Engineer: What surface of the target does this nanobody cover?

Analyst: A largely helical face of a bacterial DUF7662 domain-containing protein, where hydrophobic side chains lie among histidines and acidic residues. Every structure and outcome here is a computer prediction, with nothing measured.

Engineer: The target sequence is: MGKYGLLADYLRHAASPVSMTFDEIDHLVGGLPASARRHRAWWANEADGRHVQARAWVQAGWRVGDVSLTQERVRFARASATDA

The starting nanobody, numbered sequentially rather than by an antibody scheme, is: QVQLVESGGGLVQAGGSLRLSCAASGFTVSDYINRWYRQAPGKEREWVAAIMELSDNTYYADSVKGRFTISRDNAKNTVYLQMNSLKPEDTAVYYCNVLRLGPGGRIDDYWGQGTQVTVSA

Predicted complex (target, then binder):
């Protein structure tokens, strides 16, 4: 379970949607890599095993809905938010 | 006025156990994510364990999983790290930490001063 499990747990107990700054995520997971701050692709909802961060939120039932590198923030939403 | 004070460190033989305590003042520990980190000489600080503020779920680094247990006693405003089956590689200064993500992007991230744990072969 890596450090991104802390993000997954935080999201599981949050109301959808949730907006977080990169600094908030950095503090929560104990270090956000430079690629996360530079590349939108880092935030892709791929659960294949190349993106351990994406596996964490996707397997918890969440997806990134929006990311802004200039505002340094990301918006998460529950994958089942419309299904309730 | 926020303070975190670690205690319970010491010298122990490999295979032994210690319980670390982190006593908090100036805030309520259950409002925060409570974590333990450690730093061995010449190494970067590494995360060890966490207990989440809302879920009470616990998480551990792979190197300590199955041996260490984090817990919280809200009545004493104290967080614990029970360390079993200690190995020499667990030798480090152990730090407690609290994190709260507040409105408007506010981050409350506070650290104790640390307690030494030394595990002899």

Where does it sit?

Analyst: CDR2 covers the target's L6, D9, Y10 and H13, while CDR3 reaches across to D23, E24, H27 and L28. Mutations are always in the binder, and the residues they contact are the target's. Each variant is built on and compared with the reference, the best design so far.

Engineer: Take S to L at position 55 and Y to G at position 59, in CDR2. Both original residues hydrogen-bond to D9; S55 also touches H13, and Y59 lies against L6 and D9.

Analyst: Predicted affinity is far lower, and the variant has no reliable placement. Neither replacement side chain can donate a hydrogen bond, so D9 probably loses partners, and glycine gives up the ring's packing too.

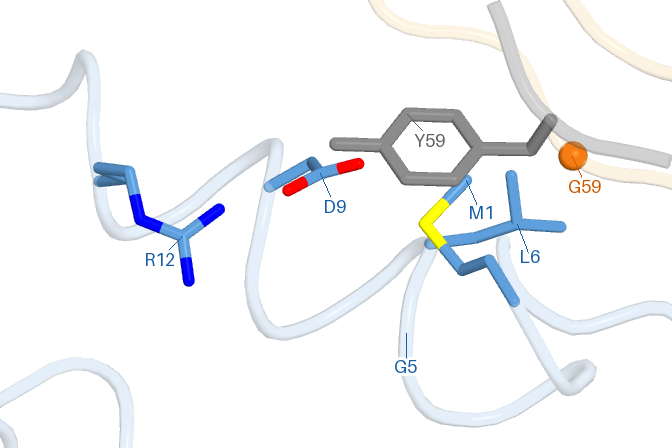
Y to G at position 59 near L6 and D9, with the old side chain gray, the new residue orange and target residues blue. These views use one predicted model apiece and draw its polar contacts as dashes; the discussion ignores those that don't recur across predictions.

Engineer: What about S to G at position 55, that D9 partner, with D to L at position 109? In CDR3, D109 rests against H27 and hydrogen-bonds to it.

Analyst: The modelled interaction gets weaker, leaving the pose uncertain. Each mutation removes a hydrogen-bonding group, and either could be responsible.

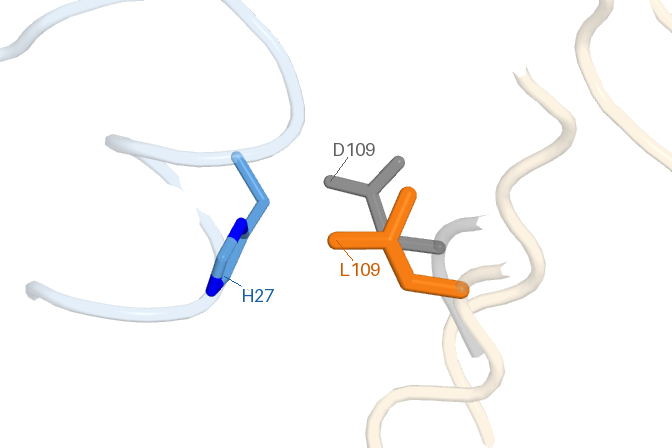
D to L at position 109, beside the target's H27.

Engineer: And M to R at position 52, where CDR2 leans on D9 and Y10?

Analyst: That is predicted to be tolerated, with no real change. R52 forms a salt bridge with D9 and hydrogen-bonds to its backbone and to H13. But S55 and N57 lose their bonds to D9, and Y59 leaves L6, so gains and losses seem to cancel. The starting design remains the reference.

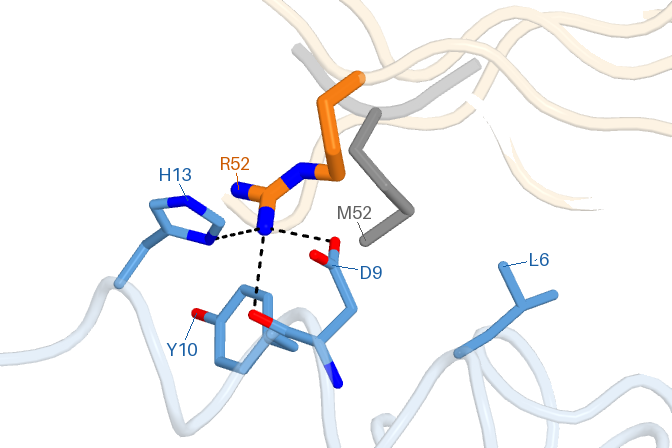
M to R at position 52, among the target's L6, D9, Y10 and H13.

Engineer: Consider Y to L at position 59, L to K at position 101 and I to Y at position 107. Y59 meets L6 and D9. In CDR3, L101 touches Y10, E24 and L28, and I107 touches D23, E24 and H27.

Analyst: The combination is predicted to be severely damaging. No dependable pose emerges, perhaps because both loops have their packing disturbed at once.

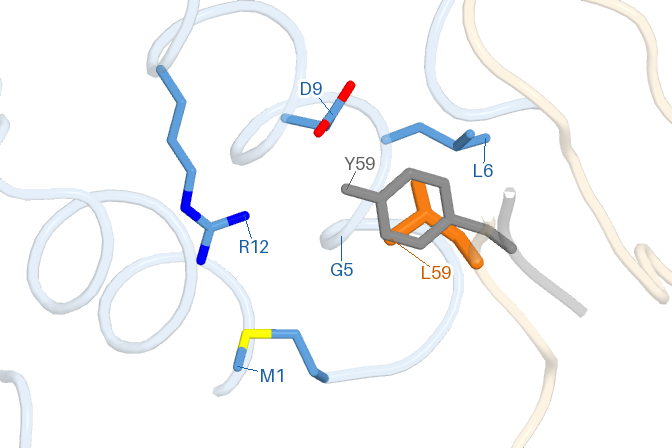
Y to L at position 59, near the target's G5, L6 and D9.

Engineer: Within CDR2, what of A to F at position 50, S to Y at position 55 and Y to Q at position 59? A50 sits against L6, and the other two bond to D9.

Analyst: The modelled interaction becomes much weaker, with no settled geometry. Rings replacing small residues may crowd this helix, though the mutations can't be separated.

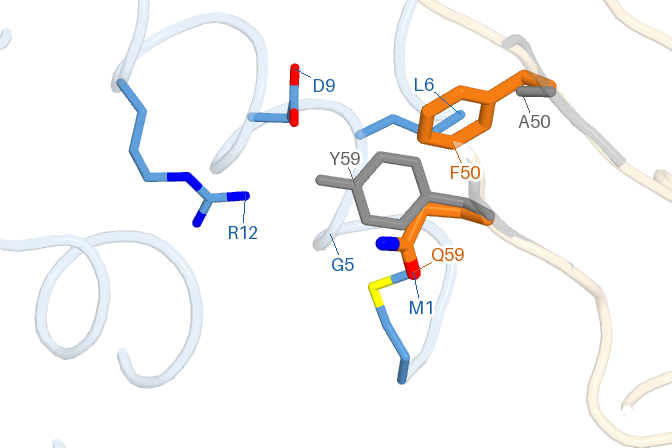
Y to Q at position 59 and A to F at position 50 near L6 and D9, overlaid on the earlier design's pose.

Engineer: How does L to Y at position 101 fare alone? The leucine nestles among Y10, E24 and L28.

Analyst: Predicted affinity falls, and the binder's position becomes unclear. A rigid, hydroxyl-tipped ring probably fits between these helices less well than a compact aliphatic side chain.

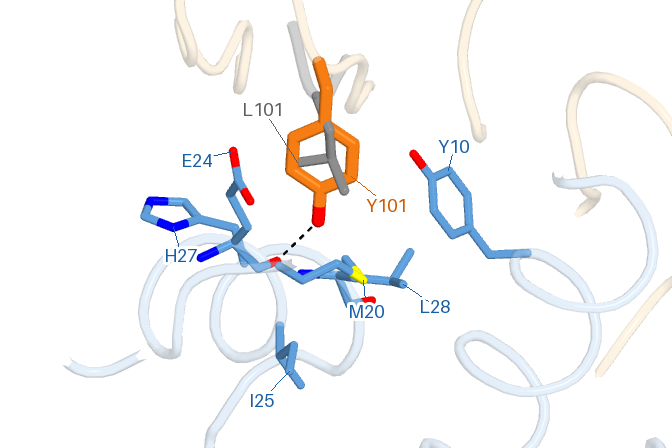
L to Y at position 101, with the target's Y10, E24, H27 and L28.

Engineer: Suppose we pair M to D at position 52, against D9 and Y10, with I to L at position 107, against D23, E24 and H27.

Analyst: A steep drop in affinity is predicted, without a trustworthy pose. Aspartate beside the target's D9 suggests charge repulsion, but the altered branching at 107 could also contribute.

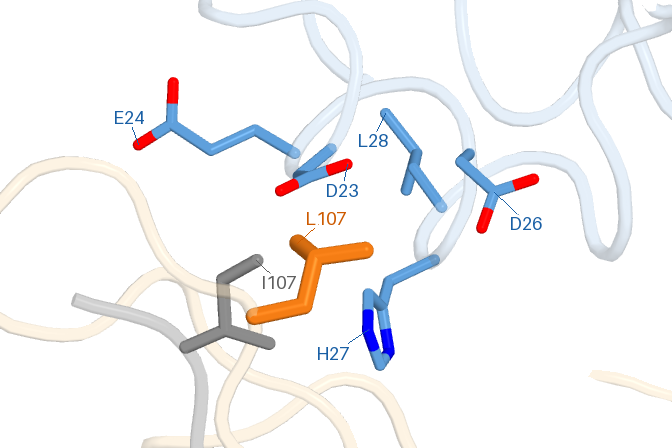
I to L at position 107 near D23, E24 and H27, overlaid on the earlier design's pose.

Engineer: What happens with just A to E at position 50, the alanine touching L6?

Analyst: It is predicted to be highly damaging, and no clear binding mode survives. Glutamate likely forces both bulk and charge against a hydrophobic leucine.

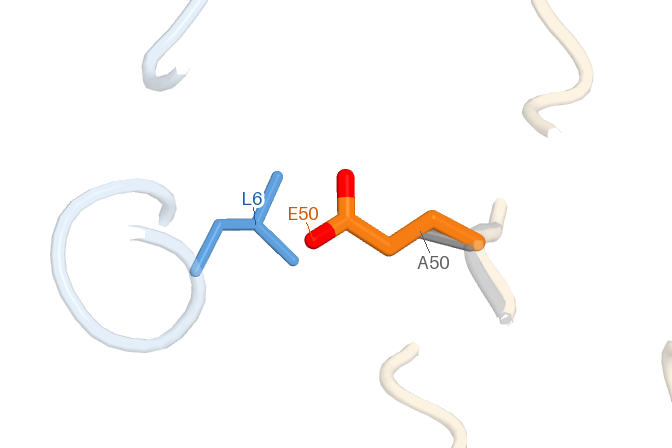
A to E at position 50 beside L6, overlaid on the earlier design's pose.

Engineer: Now A to L at position 50, S to R at position 55 and L to F at position 99. A50 contacts L6, S55 contacts D9 and H13, and L99 in CDR3 covers H27 and L28.

Analyst: Modelled binding weakens sharply and the placement is unreliable. All three side chains grow, so crowding is plausible. Every larger residue tried at 50 accompanies a large loss, hinting at limited room.

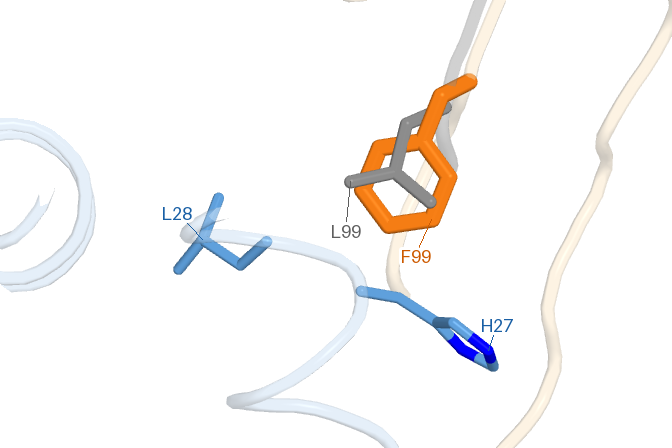
L to F at position 99, beside the target's H27 and L28.

Engineer: What about Y to R at position 59, G to L at position 102 and I to F at position 107? Y59 meets L6 and D9, G102 grazes E24, and I107 spans D23, E24 and H27.

Analyst: Affinity is predicted to be lower. With no firm pose and changes in both loops, the cause stays open.

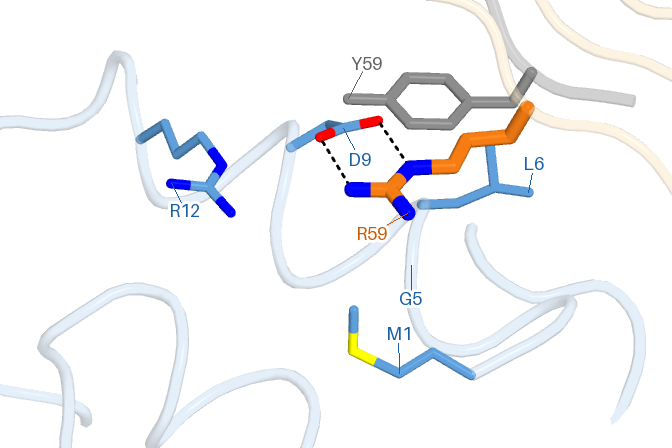
Y to R at position 59, near the target's L6, D9 and R12.

Engineer: And Y to I at position 59 with L to K at position 101? The tyrosine engages L6 and D9, the leucine Y10, E24 and L28.

Analyst: The predicted interaction is far weaker, again with no convincing placement. Isoleucine cannot hydrogen-bond to D9, and lysine brings charge into a partly hydrophobic site; either might matter. The reference is still the starting design.

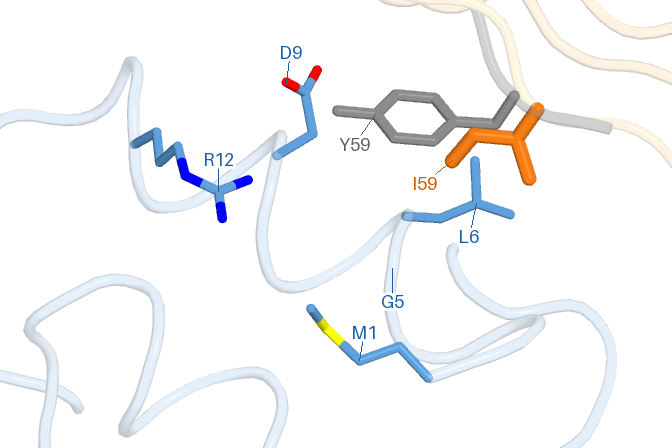
Y to I at position 59, near the target's G5, L6 and D9.

Engineer: Take E to P at position 53, G to S at position 102 and G to N at position 105. E53 in CDR2 only brushes Y10, and both CDR3 glycines skim E24.

Analyst: Together they are predicted to be advantageous, and this variant becomes the reference. N105 lies against T21 and E24 and hydrogen-bonds to E24. S102 still hardly reaches E24, and P53 makes no lasting contact. The new amide contact may help, as might stiffer loops or removing an acid near an acidic surface, but none is isolated.

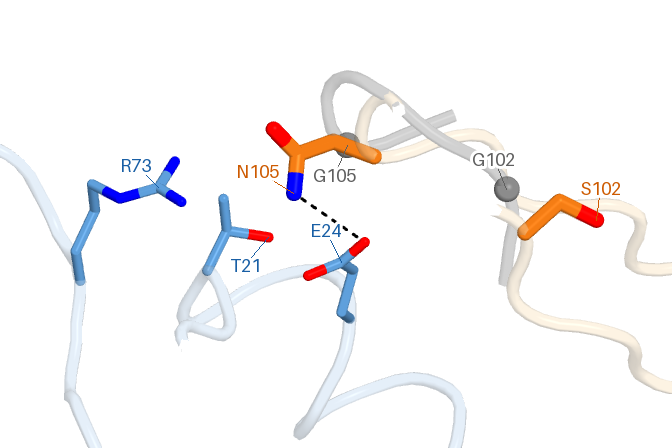
G to N at position 105 and G to S at position 102, with the target's T21, E24 and R73.

Engineer: On that reference, consider L to H at position 54 and Y to R at position 59. L54 touches H13, while Y59 lies on L6 and bonds to D9.

Analyst: Predicted affinity rises, so both carry forward into a new reference. R59 rests on G5 and D9, forming a salt bridge to D9 and a hydrogen bond to the G5 backbone, though it nears the positive R12. H54 has no consistent contact, S55 and N57 give up their D9 bonds, and L101 leaves L28. The salt bridge may outweigh those costs, but this arginine also appeared in an earlier losing combination, so context seems to matter.

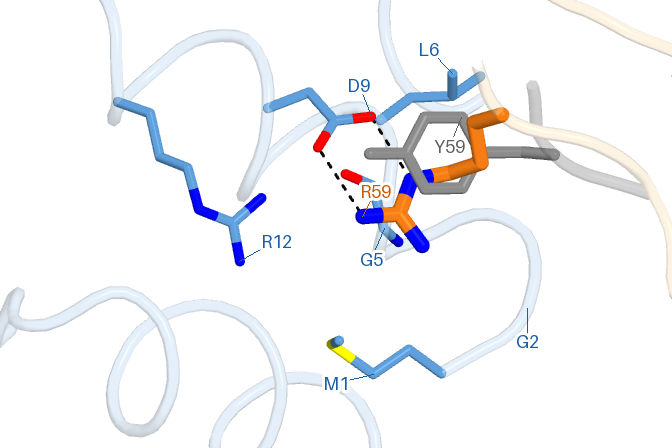
Y to R at position 59, with the target's G5, L6, D9 and R12.

Engineer: What does R to E at position 59 do alone? The arginine pairs with D9 and bonds to the G5 backbone.

Analyst: The modelled interaction weakens. E59 touches L6 and D9, but both polar links are gone and two acids now sit close together. That suggests complementing D9 matters more here than avoiding R12.

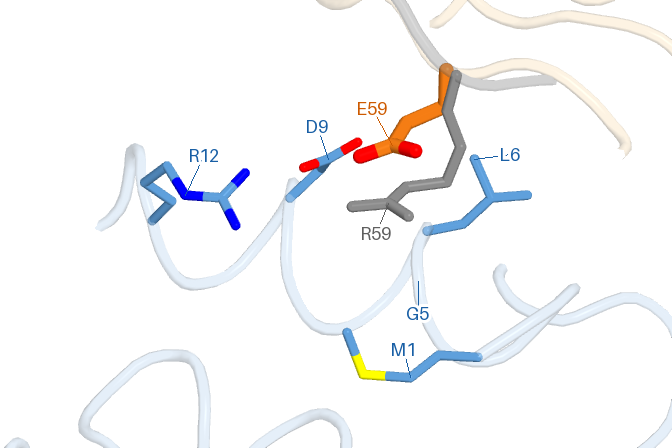
R to E at position 59, near the target's G5, L6, D9 and R12.

Engineer: Then N to R at position 57 with R to Y at position 59? N57 in CDR2 now touches H13, and R59 holds G5 and D9.

Analyst: The pair is predicted to be tolerated, about level with the reference, which stays. R57 keeps the H13 contact and takes over the salt bridge, while Y59 hydrogen-bonds to D9. A50 replaces framework residue W47 against L6. Apparently the positive charge can come from a neighbouring position.

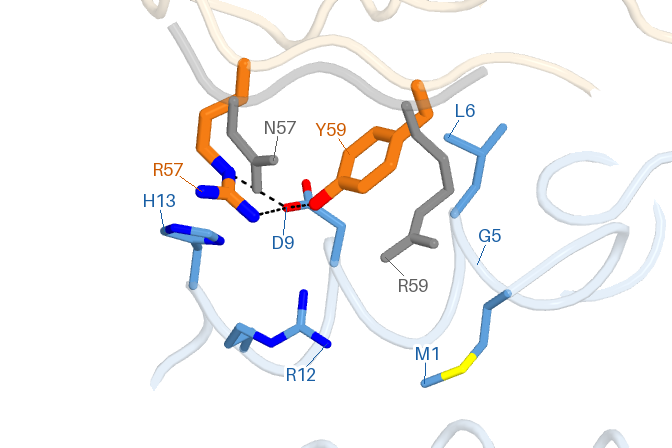
R to Y at position 59 and N to R at position 57, with the target's D9, R12 and H13.

Engineer: Compare N to Y at position 57, again with R to Y at position 59, starting from those same contacts with H13, G5 and D9.

Analyst: Here predicted affinity is lower. Y57 lies against H13, and Y59 touches D9 but hydrogen-bonds to H13. The binder's I33 gains Y10, while M52 loses D9. Only position 57 differs from the previous variant, which points to the missing salt bridge.

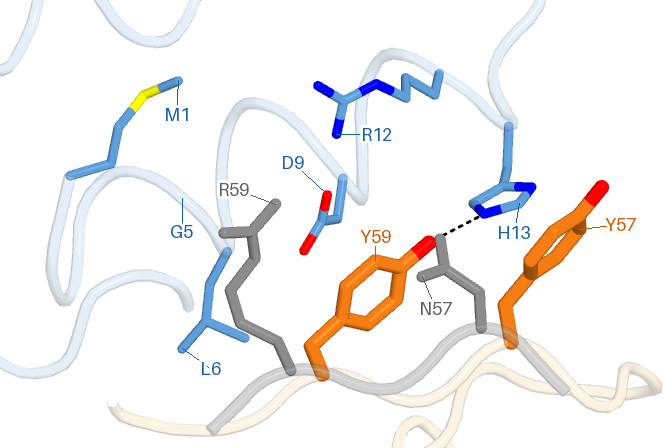
R to Y at position 59 and N to Y at position 57, with the target's D9, R12 and H13.

Engineer: What about N to R at position 57, beside H13, with D to F at position 109, which hydrogen-bonds to H27?

Analyst: This is predicted to be damaging. R57 forms a salt bridge with D9 but presses against the like-charged R12, and R59 gains contact with L6. F109 touches H27 without bonding to it. That lost bond or the cluster of arginines could explain the decline.

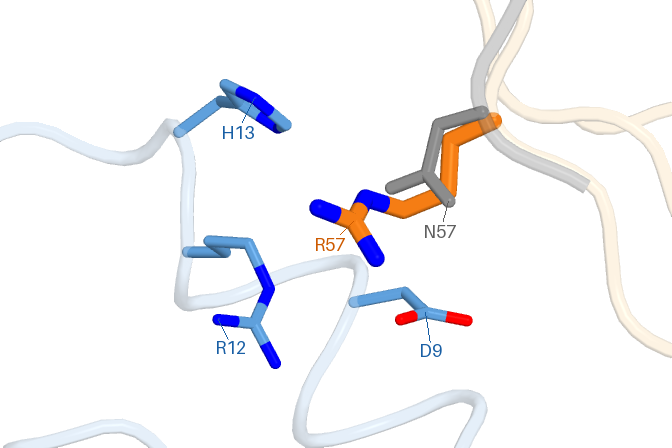
N to R at position 57, among the target's D9, R12 and H13.

Engineer: In CDR1, take R to K at position 35. The arginine hydrogen-bonds to the backbone of H27 and L28.

Analyst: The modelled interaction gets stronger, making this the reference. K35 keeps those bonds, while in the framework Y37 gains contact with G30 and W47 with K3. Backbone carbonyls near a helix end suit a positive group, and the smaller lysine may let the framework settle closer.

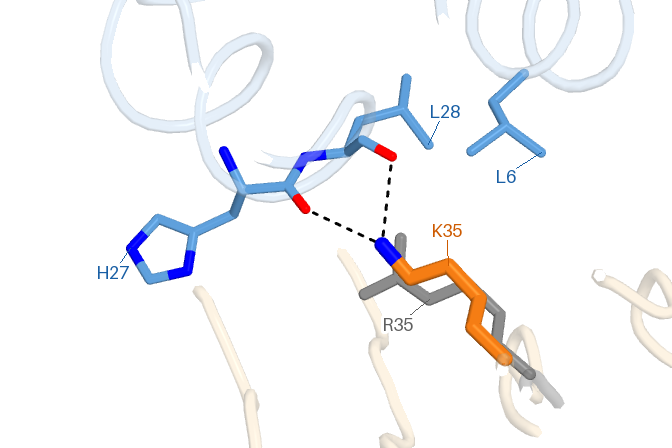
R to K at position 35, with the target's L6, H27 and L28.

Engineer: Consider L to I at position 99, N to L at position 105 and D to S at position 109. L99 covers H27 and L28, N105 touches T21 and now bonds to E24 and R73, and D109 bonds to H27.

Analyst: Predicted affinity is much lower, and the pose cannot be pinned down. Leucine cannot make the amide's bonds, serine may fall short of H27, and isoleucine reshapes the packing; their shares are unknown.

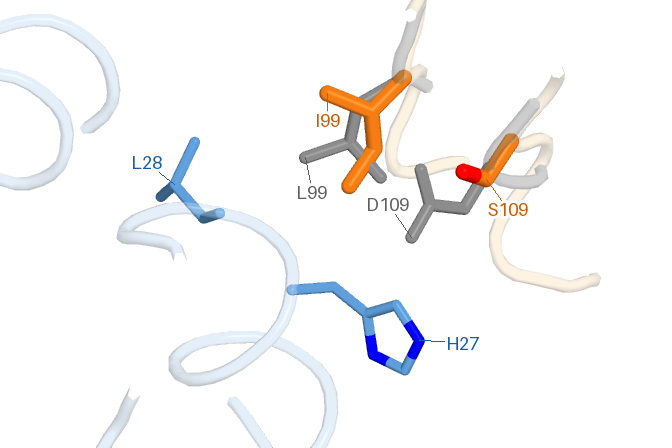
L to I at position 99 and D to S at position 109, beside the target's H27 and L28.

Engineer: Which design is best overall?

Analyst: The one carrying K35, P53, H54, R59, S102 and N105. Its predicted affinity is far higher than the starting design's, although confidence in the interface is only moderate. Its sequence is: QVQLVESGGGLVQAGGSLRLSCAASGFTVSDYINKWYRQAPGKEREWVAAIMPHSDNTRYADSVKGRFTISRDNAKNTVYLQMNSLKPEDTAVYYCNVLRLSPGNRIDDYWGQGTQVTVSA

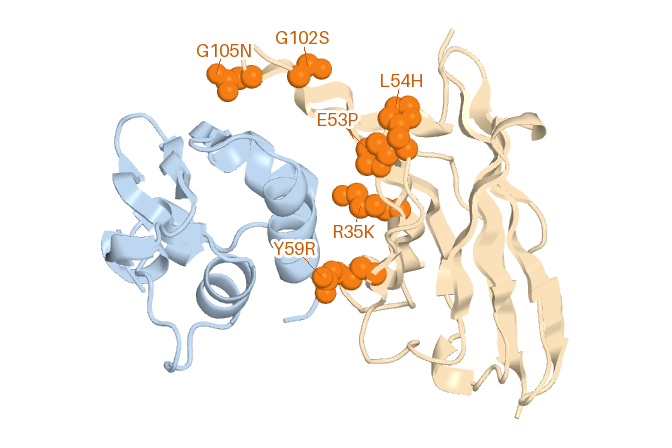
The final complex, with the target pale blue, the binder pale orange and side chains that differ from the start as orange spheres.

Engineer: So what does this target want from a binder?

Analyst: The predictions favor a positive partner for the target's D9, supplied by arginine at binder position 59, or comparably at 57 with tyrosine at 59. They favor lysine at 35 for the backbone of H27 and L28, with framework Y37 and W47 packing nearby.

In CDR3, the favored design keeps aliphatic L99, L101 and I107 over the target's Y10 and the helix running from D23 to L28. It also has an amide at 105 for E24 and R73, and aspartate at 109 for H27. Of these, only 101 was varied alone, so the others are less certain.

The predictions argue for keeping position 50 small and uncharged, and against acids near D9, tyrosine at 101, or leaving D9 and H27 without polar partners.